Edits to a minibinder against a Streptococcus glyoxalase

An exposed β-strand edge poses a double problem for a binder. Its backbone amides and carbonyls need hydrogen-bond partners at regular spacing, while the side chains beside them need either nonpolar cover or a polar complement. The site considered here, on a glyoxalase from Streptococcus, offered two such edges, flanked by loops. The sequence used may represent a single domain of the protein.

Target sequence: MTNRGLGSINATLLVTDIEKSRFFYESLLKLKVQYEFYDGRLICYSWGNSDEIILRISQVEEEELASLPKPLGTGVEFILNVGRGYQYAPGSFEKHGYPFIWDGCLVAYDPDGYKWMLAG

Starting minibinder, 76 residues: QRIYSITVDFNPDSWDSPDLTIRFHFNAGGYPVVIEISTYRTDDYVTVYIDIRIRDADGNIIFRRRFEFVFERERQ

All structures and outcomes below were predicted computationally, not measured, and real binding may differ.

Residues belong to the binder unless marked as the target's. In the starting model, binder strand 1 paired Ser5, Thr7, Asp9 and Asn11 with the backbone of target Thr12, Asn10, Ser8 and Leu6, respectively. Strand 2 likewise paired Asp19, Thr21, Arg23 and His25 with target Asn81, Ile79, Glu77 and Gly75. The loop between these strands lay against target Trp47, Ser50 and Glu52. A script chose the edits, and each variant was built on and compared with the current lead, initially the starting design.

1. Phe10→Ala was predicted to be neutral, and the current lead was unchanged. In strand 1, Phe10 had only grazed target Leu6 and Gly7. Alanine rested against target Gly5 and Leu6 and formed a backbone hydrogen bond with the former. Leu20 and Phe71 gained packing, but the hydrogen bonds from Asp9 to target Asn10 and from Asn11 to target Leu6 disappeared. These gains and losses may have offset each other.

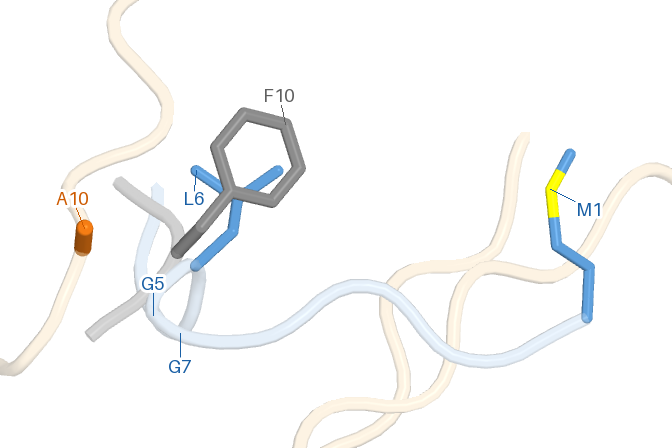
Phe10→Ala beside target Gly5, Leu6 and Gly7, with the old side chain in gray, the new one in orange and target residues in blue. Throughout, dashed lines are the polar contacts of just the one model drawn; the description keeps to bonds found in a majority of the models.

2. Tyr4→Val/Asp9→Asn/Ser17→Arg left the design about as likely to bind, by the model, and was not kept. In the loop, Ser17 had hydrogen-bonded to target Ser50 and Glu52. Arginine formed a salt bridge with target Glu52 and reached target Ser8, Ile9 and Ile54, while Arg41 lost its own bridge to that glutamate. In strand 1, valine gave up the tyrosine's packing against target Leu13 and Val76, and Asn9 kept only its backbone pairing. The new loop contacts plausibly just compensated for these losses.

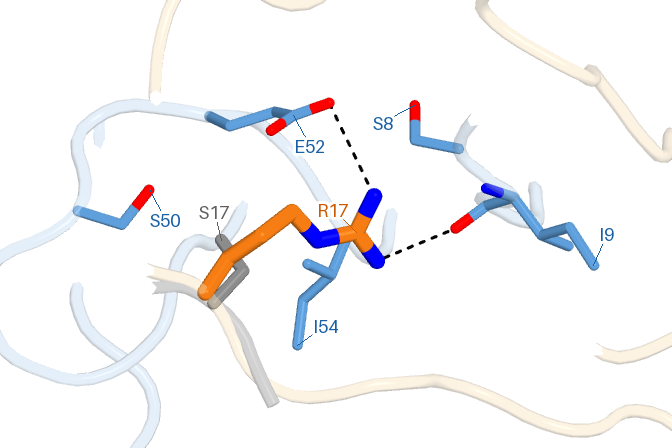
Ser17→Arg with target Ser8, Ile9, Ser50, Glu52 and Ile54.

3. Thr7→Glu/Asp16→Glu/Arg23→Asn was predicted to destabilize the complex severely and was discarded. The variant could not be placed reliably, so only the former contacts offer clues. Arg23 in strand 2 had formed a salt bridge with target Glu77, which a short, neutral asparagine cannot reproduce. Thr7 had paired with target Asn10, and Asp16 had hydrogen-bonded to target Ser50. Loss of the salt bridge is one candidate cause, although no edit was tested alone.

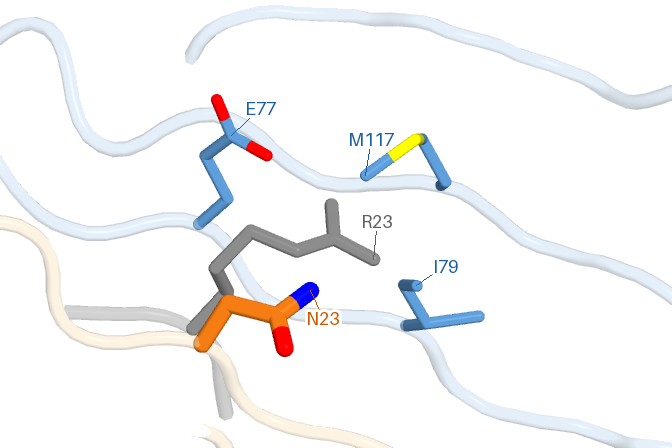
Arg23→Asn, overlaid on the current lead's pose, with target Glu77, Ile79 and Met117.

4. Gln76→Arg was predicted to be tolerated, without a gain that would displace the current lead. Neither side chain made a persistent target contact from this C-terminal position, which probably explains why the added charge mattered little. The backbone bond between Asn11 and target Leu6 was lost at no evident cost.

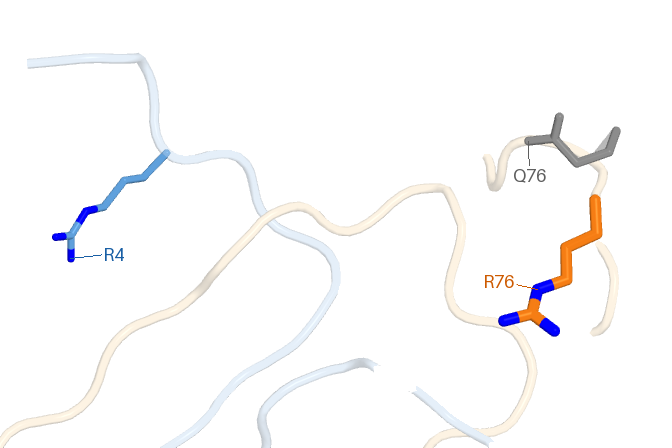
Gln76→Arg shown with target Arg4.

5. With Ile3→Leu/Pro18→Arg, the design was expected to be a weaker binder, and the edits were dropped. No dependable model of the complex emerged. Ile3, near the N-terminus, had merely brushed target Leu14, whereas Pro18 had nestled against target Trp47, Leu80, Asn81 and Val82. A flexible, charged arginine seems poorly suited to that largely nonpolar patch, but a contribution from Leu3 cannot be excluded.

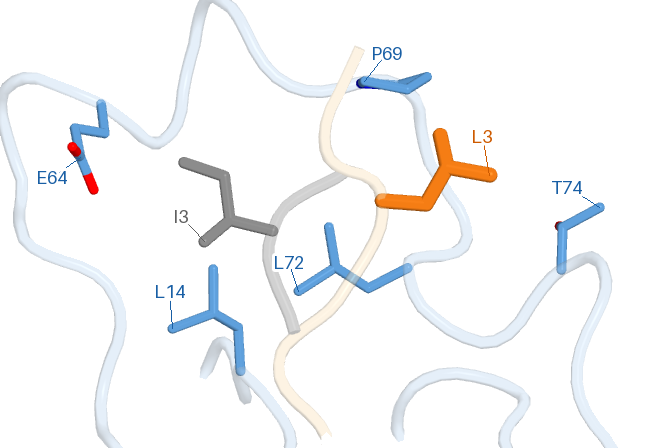
Ile3→Leu, overlaid on the current lead's pose, with target Leu14, Glu64, Pro69 and Leu72.

6. Asp9→Glu/Asn11→Gln was predicted to stabilize the complex, and this variant became the current lead. Each side chain grew by one methylene, and strand 1 slipped by two residues in register, its alignment with the target strand. Positions 5, 9 and 11 now paired with target Leu14, Asn10 and Ser8. Glu9 formed a salt bridge with target Arg56, and Ser5 gained hydrogen bonds to target Tyr114 and the backbone of target Leu72. Thr7 lost its former pairing, and Ser14 its bond to target Ser50. Glutamate's longer reach may have helped, but its effect cannot be separated from those of Gln11 and the shift.

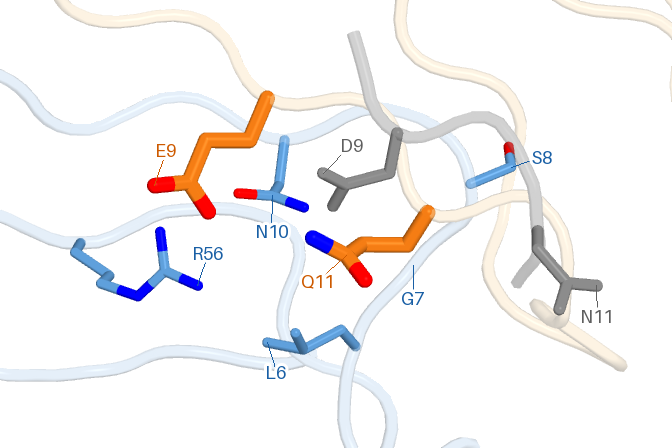
Asp9→Glu/Asn11→Gln, with the earlier binder overlaid on the variant's pose, beside target Leu6, Ser8, Asn10 and Arg56.

7. The single edit Ser5→Arg was predicted to be beneficial and was carried forward. Arginine preserved the backbone pairing with target Leu14 and extended along a neighboring loop, adding packing against target Pro69 and a hydrogen bond to the backbone of target Thr74. A long aliphatic stem ending in hydrogen-bond donors plausibly suited this mix of nonpolar surface and backbone carbonyls. Gln11 also gained contacts with target Ile9 and Asn10, although Ile6 and Leu20 lost some packing.

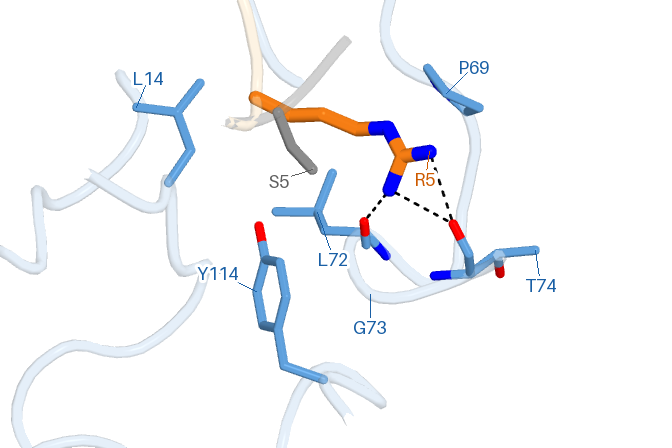
Ser5→Arg with target Leu14, Pro69, Leu72, Thr74 and Tyr114.

8. Phe10→Asn/Asp16→Thr made the design much less likely to bind, by the model, and was rejected. In the shifted register Phe10 had lain against target Ile9, while Asp16 had touched target Ser50. A polar asparagine would be poor cover for an isoleucine, but the variant's placement was uncertain and either edit could have been responsible.

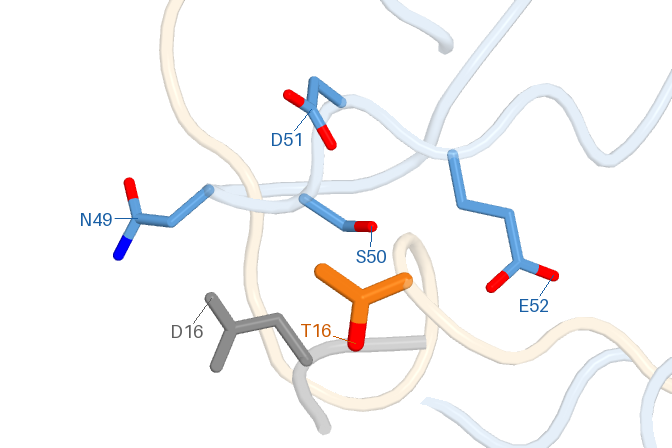
Asp16→Thr, overlaid on the current lead's pose, with target Asn49, Ser50, Asp51 and Glu52.

9. Ile6→Asp/Leu20→Arg/Arg41→Tyr was predicted to be highly damaging and was not retained. Ile6 in strand 1 had contacted target Leu13, Val76 and Tyr114, and Leu20 in strand 2 had covered target Ile9. Arg41 in strand 3 had hydrogen-bonded to target Ser8. No reliable arrangement was found for the variant. Charges placed against two nonpolar patches would be costly to strip of water, a likely explanation that these combined edits cannot prove.

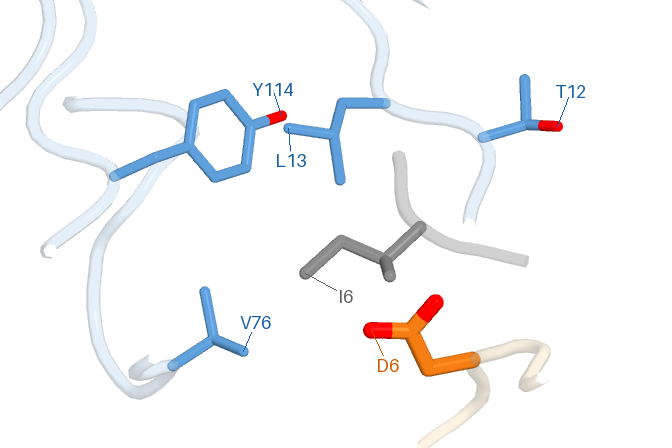
Ile6→Asp, overlaid on the current lead's pose, with target Thr12, Leu13, Val76 and Tyr114.

10. Glu9→His was predicted to be strongly deleterious, so glutamate stayed. Histidine lost both the salt bridge to target Arg56 and the backbone pairing with target Asn10, leaving only glancing contacts. Farther along strand 1, Arg5 lost its pairing with target Leu14 and its packing against target Pro69. Because this edit was made alone, it suggests that the carboxylate helped to hold the wider strand in place.

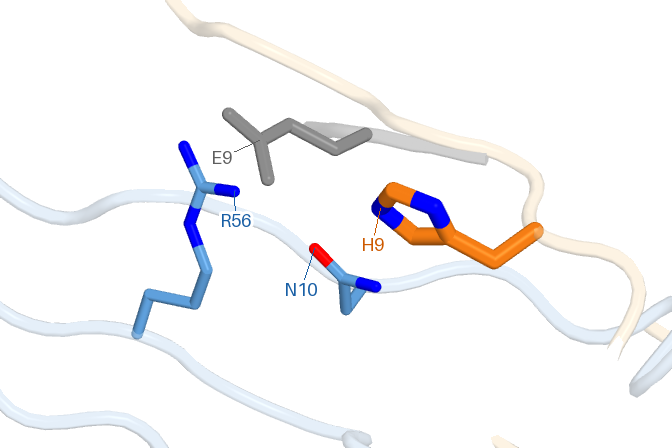
Glu9→His, with the earlier binder overlaid on the variant's pose, beside target Asn10 and Arg56.

11. The variant Ile6→Phe/Phe10→Tyr/Pro12→Ala was expected to be a far weaker binder and was set aside. Its position on the target could not be established. A phenyl ring may have crowded the site that Ile6 had occupied among target Leu13, Val76 and Tyr114, and tyrosine added a hydroxyl to the ring that had met target Ile9. Pro12 had made little contact but could have stiffened the loop. The contacts did not distinguish these possibilities.

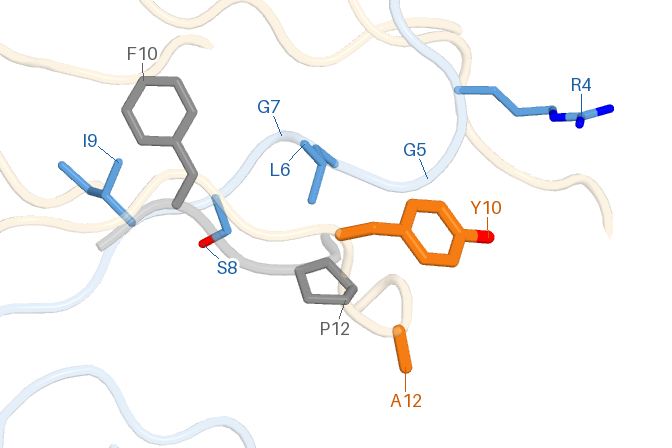
Phe10→Tyr/Pro12→Ala, overlaid on the current lead's pose, with target residues Arg4 through Ile9.

12. Phe10→Leu/Gln11→Glu was predicted to destabilize the complex greatly, and the current lead stood. Leucine lost the ring's contact with target Ile9. Gln11 had hydrogen-bonded to target Asn10 and Glu52 and to the backbone of target Ile9 and Ile53, whereas Glu11 only skimmed target Leu6. Arg5 again came unpaired from target Leu14. Glutamate lacks the amide's donor group and could be repelled by target Glu52, although the lost packing at position 10 may also have mattered.

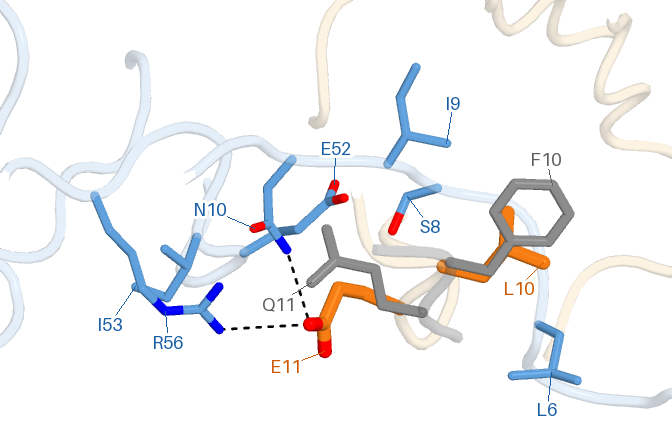
Phe10→Leu/Gln11→Glu with target Leu6, Ser8, Ile9, Asn10, Glu52 and Ile53.

13. Ile3→Pro/Tyr4→Phe/Val48→Ile was predicted to be advantageous, and all three edits entered the current lead. Strand 1 returned to its original register, with Arg5, Thr7 and Glu9 pairing with target Thr12, Asn10 and Ser8. Ile3 had touched target Glu64, but Pro3 took over the site vacated by Arg5, lying against target Leu14, Leu68, Pro69 and Leu72. Tyr4 had made almost no contact, whereas Phe4 settled against target Leu13, Val76 and Tyr114. In strand 4, Ile48 extended the valine's contact with target Gly7 to target Ser8 and Ile9. Fuller nonpolar packing is a reasonable explanation, though no single edit can be credited.

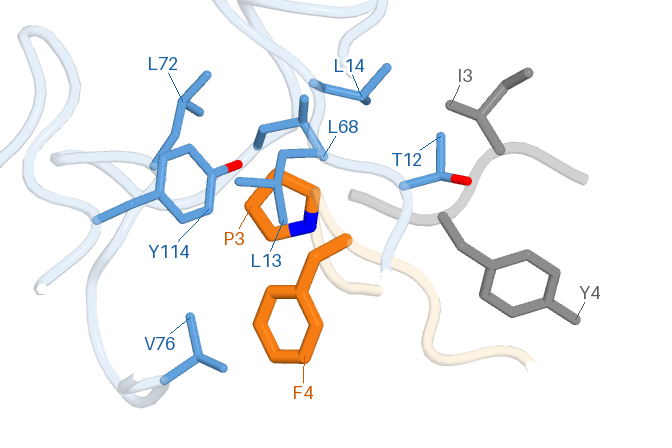
Ile3→Pro/Tyr4→Phe, with the earlier binder overlaid on the variant's pose, beside target Leu13, Leu14, Leu68, Leu72, Val76 and Tyr114.

14. After Asp16→Glu/Ser17→Asp/Ile48→Ala, the design was far less likely to bind, by the model, and none of the edits was kept. No trustworthy pose was obtained. Ser17 had hydrogen-bonded to target Glu52, so aspartate would probably have brought like charges together. Alanine would also have removed much of the bulk with which Ile48 covered target Gly7, Ser8 and Ile9. Asp16 had been only marginally in contact, and its role remained unclear.

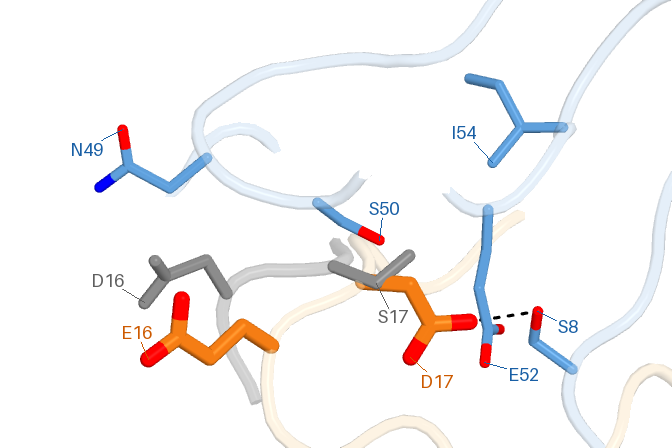
Asp16→Glu/Ser17→Asp with target Ser8, Asn49, Ser50, Glu52 and Ile54.

15. Gln1→Met/Pro18→Ala/Ile48→Asp was predicted to be severely deleterious and was not adopted. The model left the binder's placement unresolved. Gln1 had scarcely reached the target, but Pro18 had fitted against target Trp47, Leu80 and Val82, where alanine would offer less surface and less rigidity. Asp48 would have put a charge near target Ile9. Either of the latter two edits could account for the result.

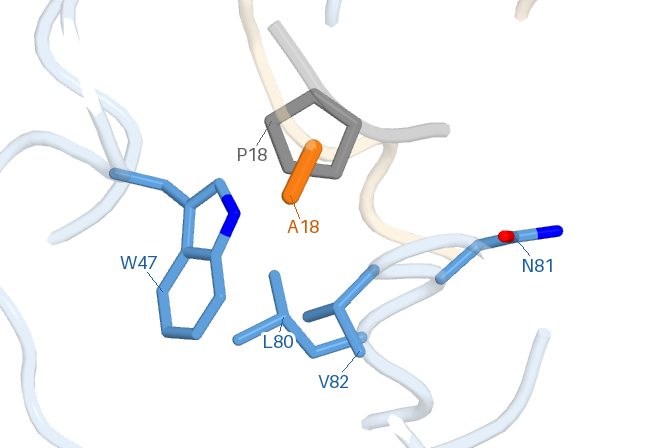
Pro18→Ala with target Trp47, Leu80, Asn81 and Val82.

16. Thr7→Gln/Phe10→Tyr was predicted to be neutral and did not replace the current lead. Gln7 kept the backbone pairing with target Asn10 and added hydrogen bonds to target Asn10 and Thr12. The ring at position 10 stayed on target Leu6 while exchanging target Gly5 for target Arg4. The added hydrogen bonds may have done little more than replace bonds to water.

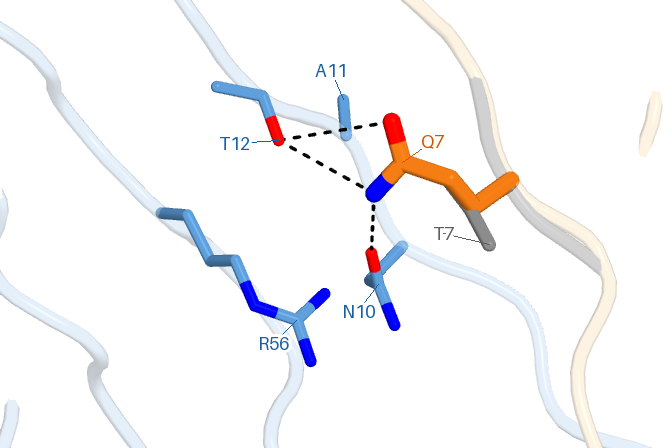
Thr7→Gln with target Asn10, Ala11, Thr12 and Arg56.

The best design overall was variant 13, which carried Ile3→Pro/Tyr4→Phe/Ser5→Arg/Asp9→Glu/Asn11→Gln/Val48→Ile relative to the start. It was expected to be a far stronger binder than the starting design, and its interface was predicted with confidence.

Final sequence: QRPFRITVEFQPDSWDSPDLTIRFHFNAGGYPVVIEISTYRTDDYVTIYIDIRIRDADGNIIFRRRFEFVFERERQ

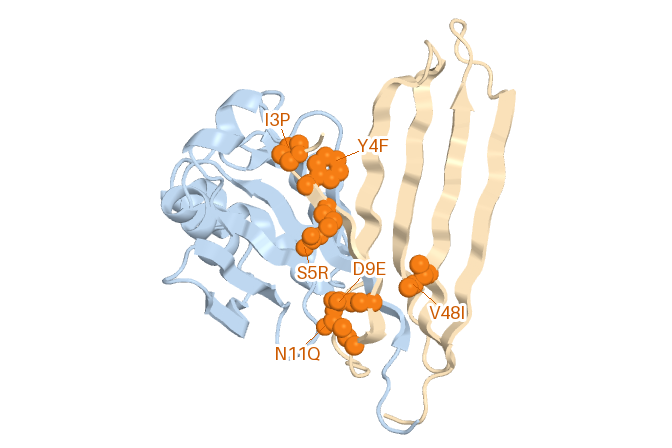
The whole final complex, with the target in pale blue, the binder in pale orange and side chains that differ from the start as orange spheres.

For this target, the predictions favored a binder that paired with both strand edges, through the backbone of positions 3, 5, 7, 9 and 11 on one side and 19, 21, 23 and 25 on the other. Nonpolar side chains covered the surfaces around them. Pro3 lay by target Leu14 and Pro69, Phe4 by target Leu13, Val76 and Tyr114, and Pro18 by target Trp47. Leu20, Ile22, Ile37 and Ile48 clustered around target Ile9.

Among polar residues, the best-supported preference was for glutamate at position 9, which reached target Arg56 in both registers. The favored design also had a neutral amide at position 11 and a small hydroxyl at position 17, both near target Glu52, and arginines at positions 23 and 41 opposite target Glu77 and Glu52. Arginine at position 5 helped in the shifted register but kept only a backbone contact in the final model. Position 76 accepted a change, as did position 10 in the original register.

The predictions disfavored histidine in place of Glu9. Less certainly, because the evidence came from combined edits, they also argued against charges on the nonpolar patches, acidic side chains beside target Glu52, loss of the Arg23 salt bridge and smaller side chains at positions 18 and 48.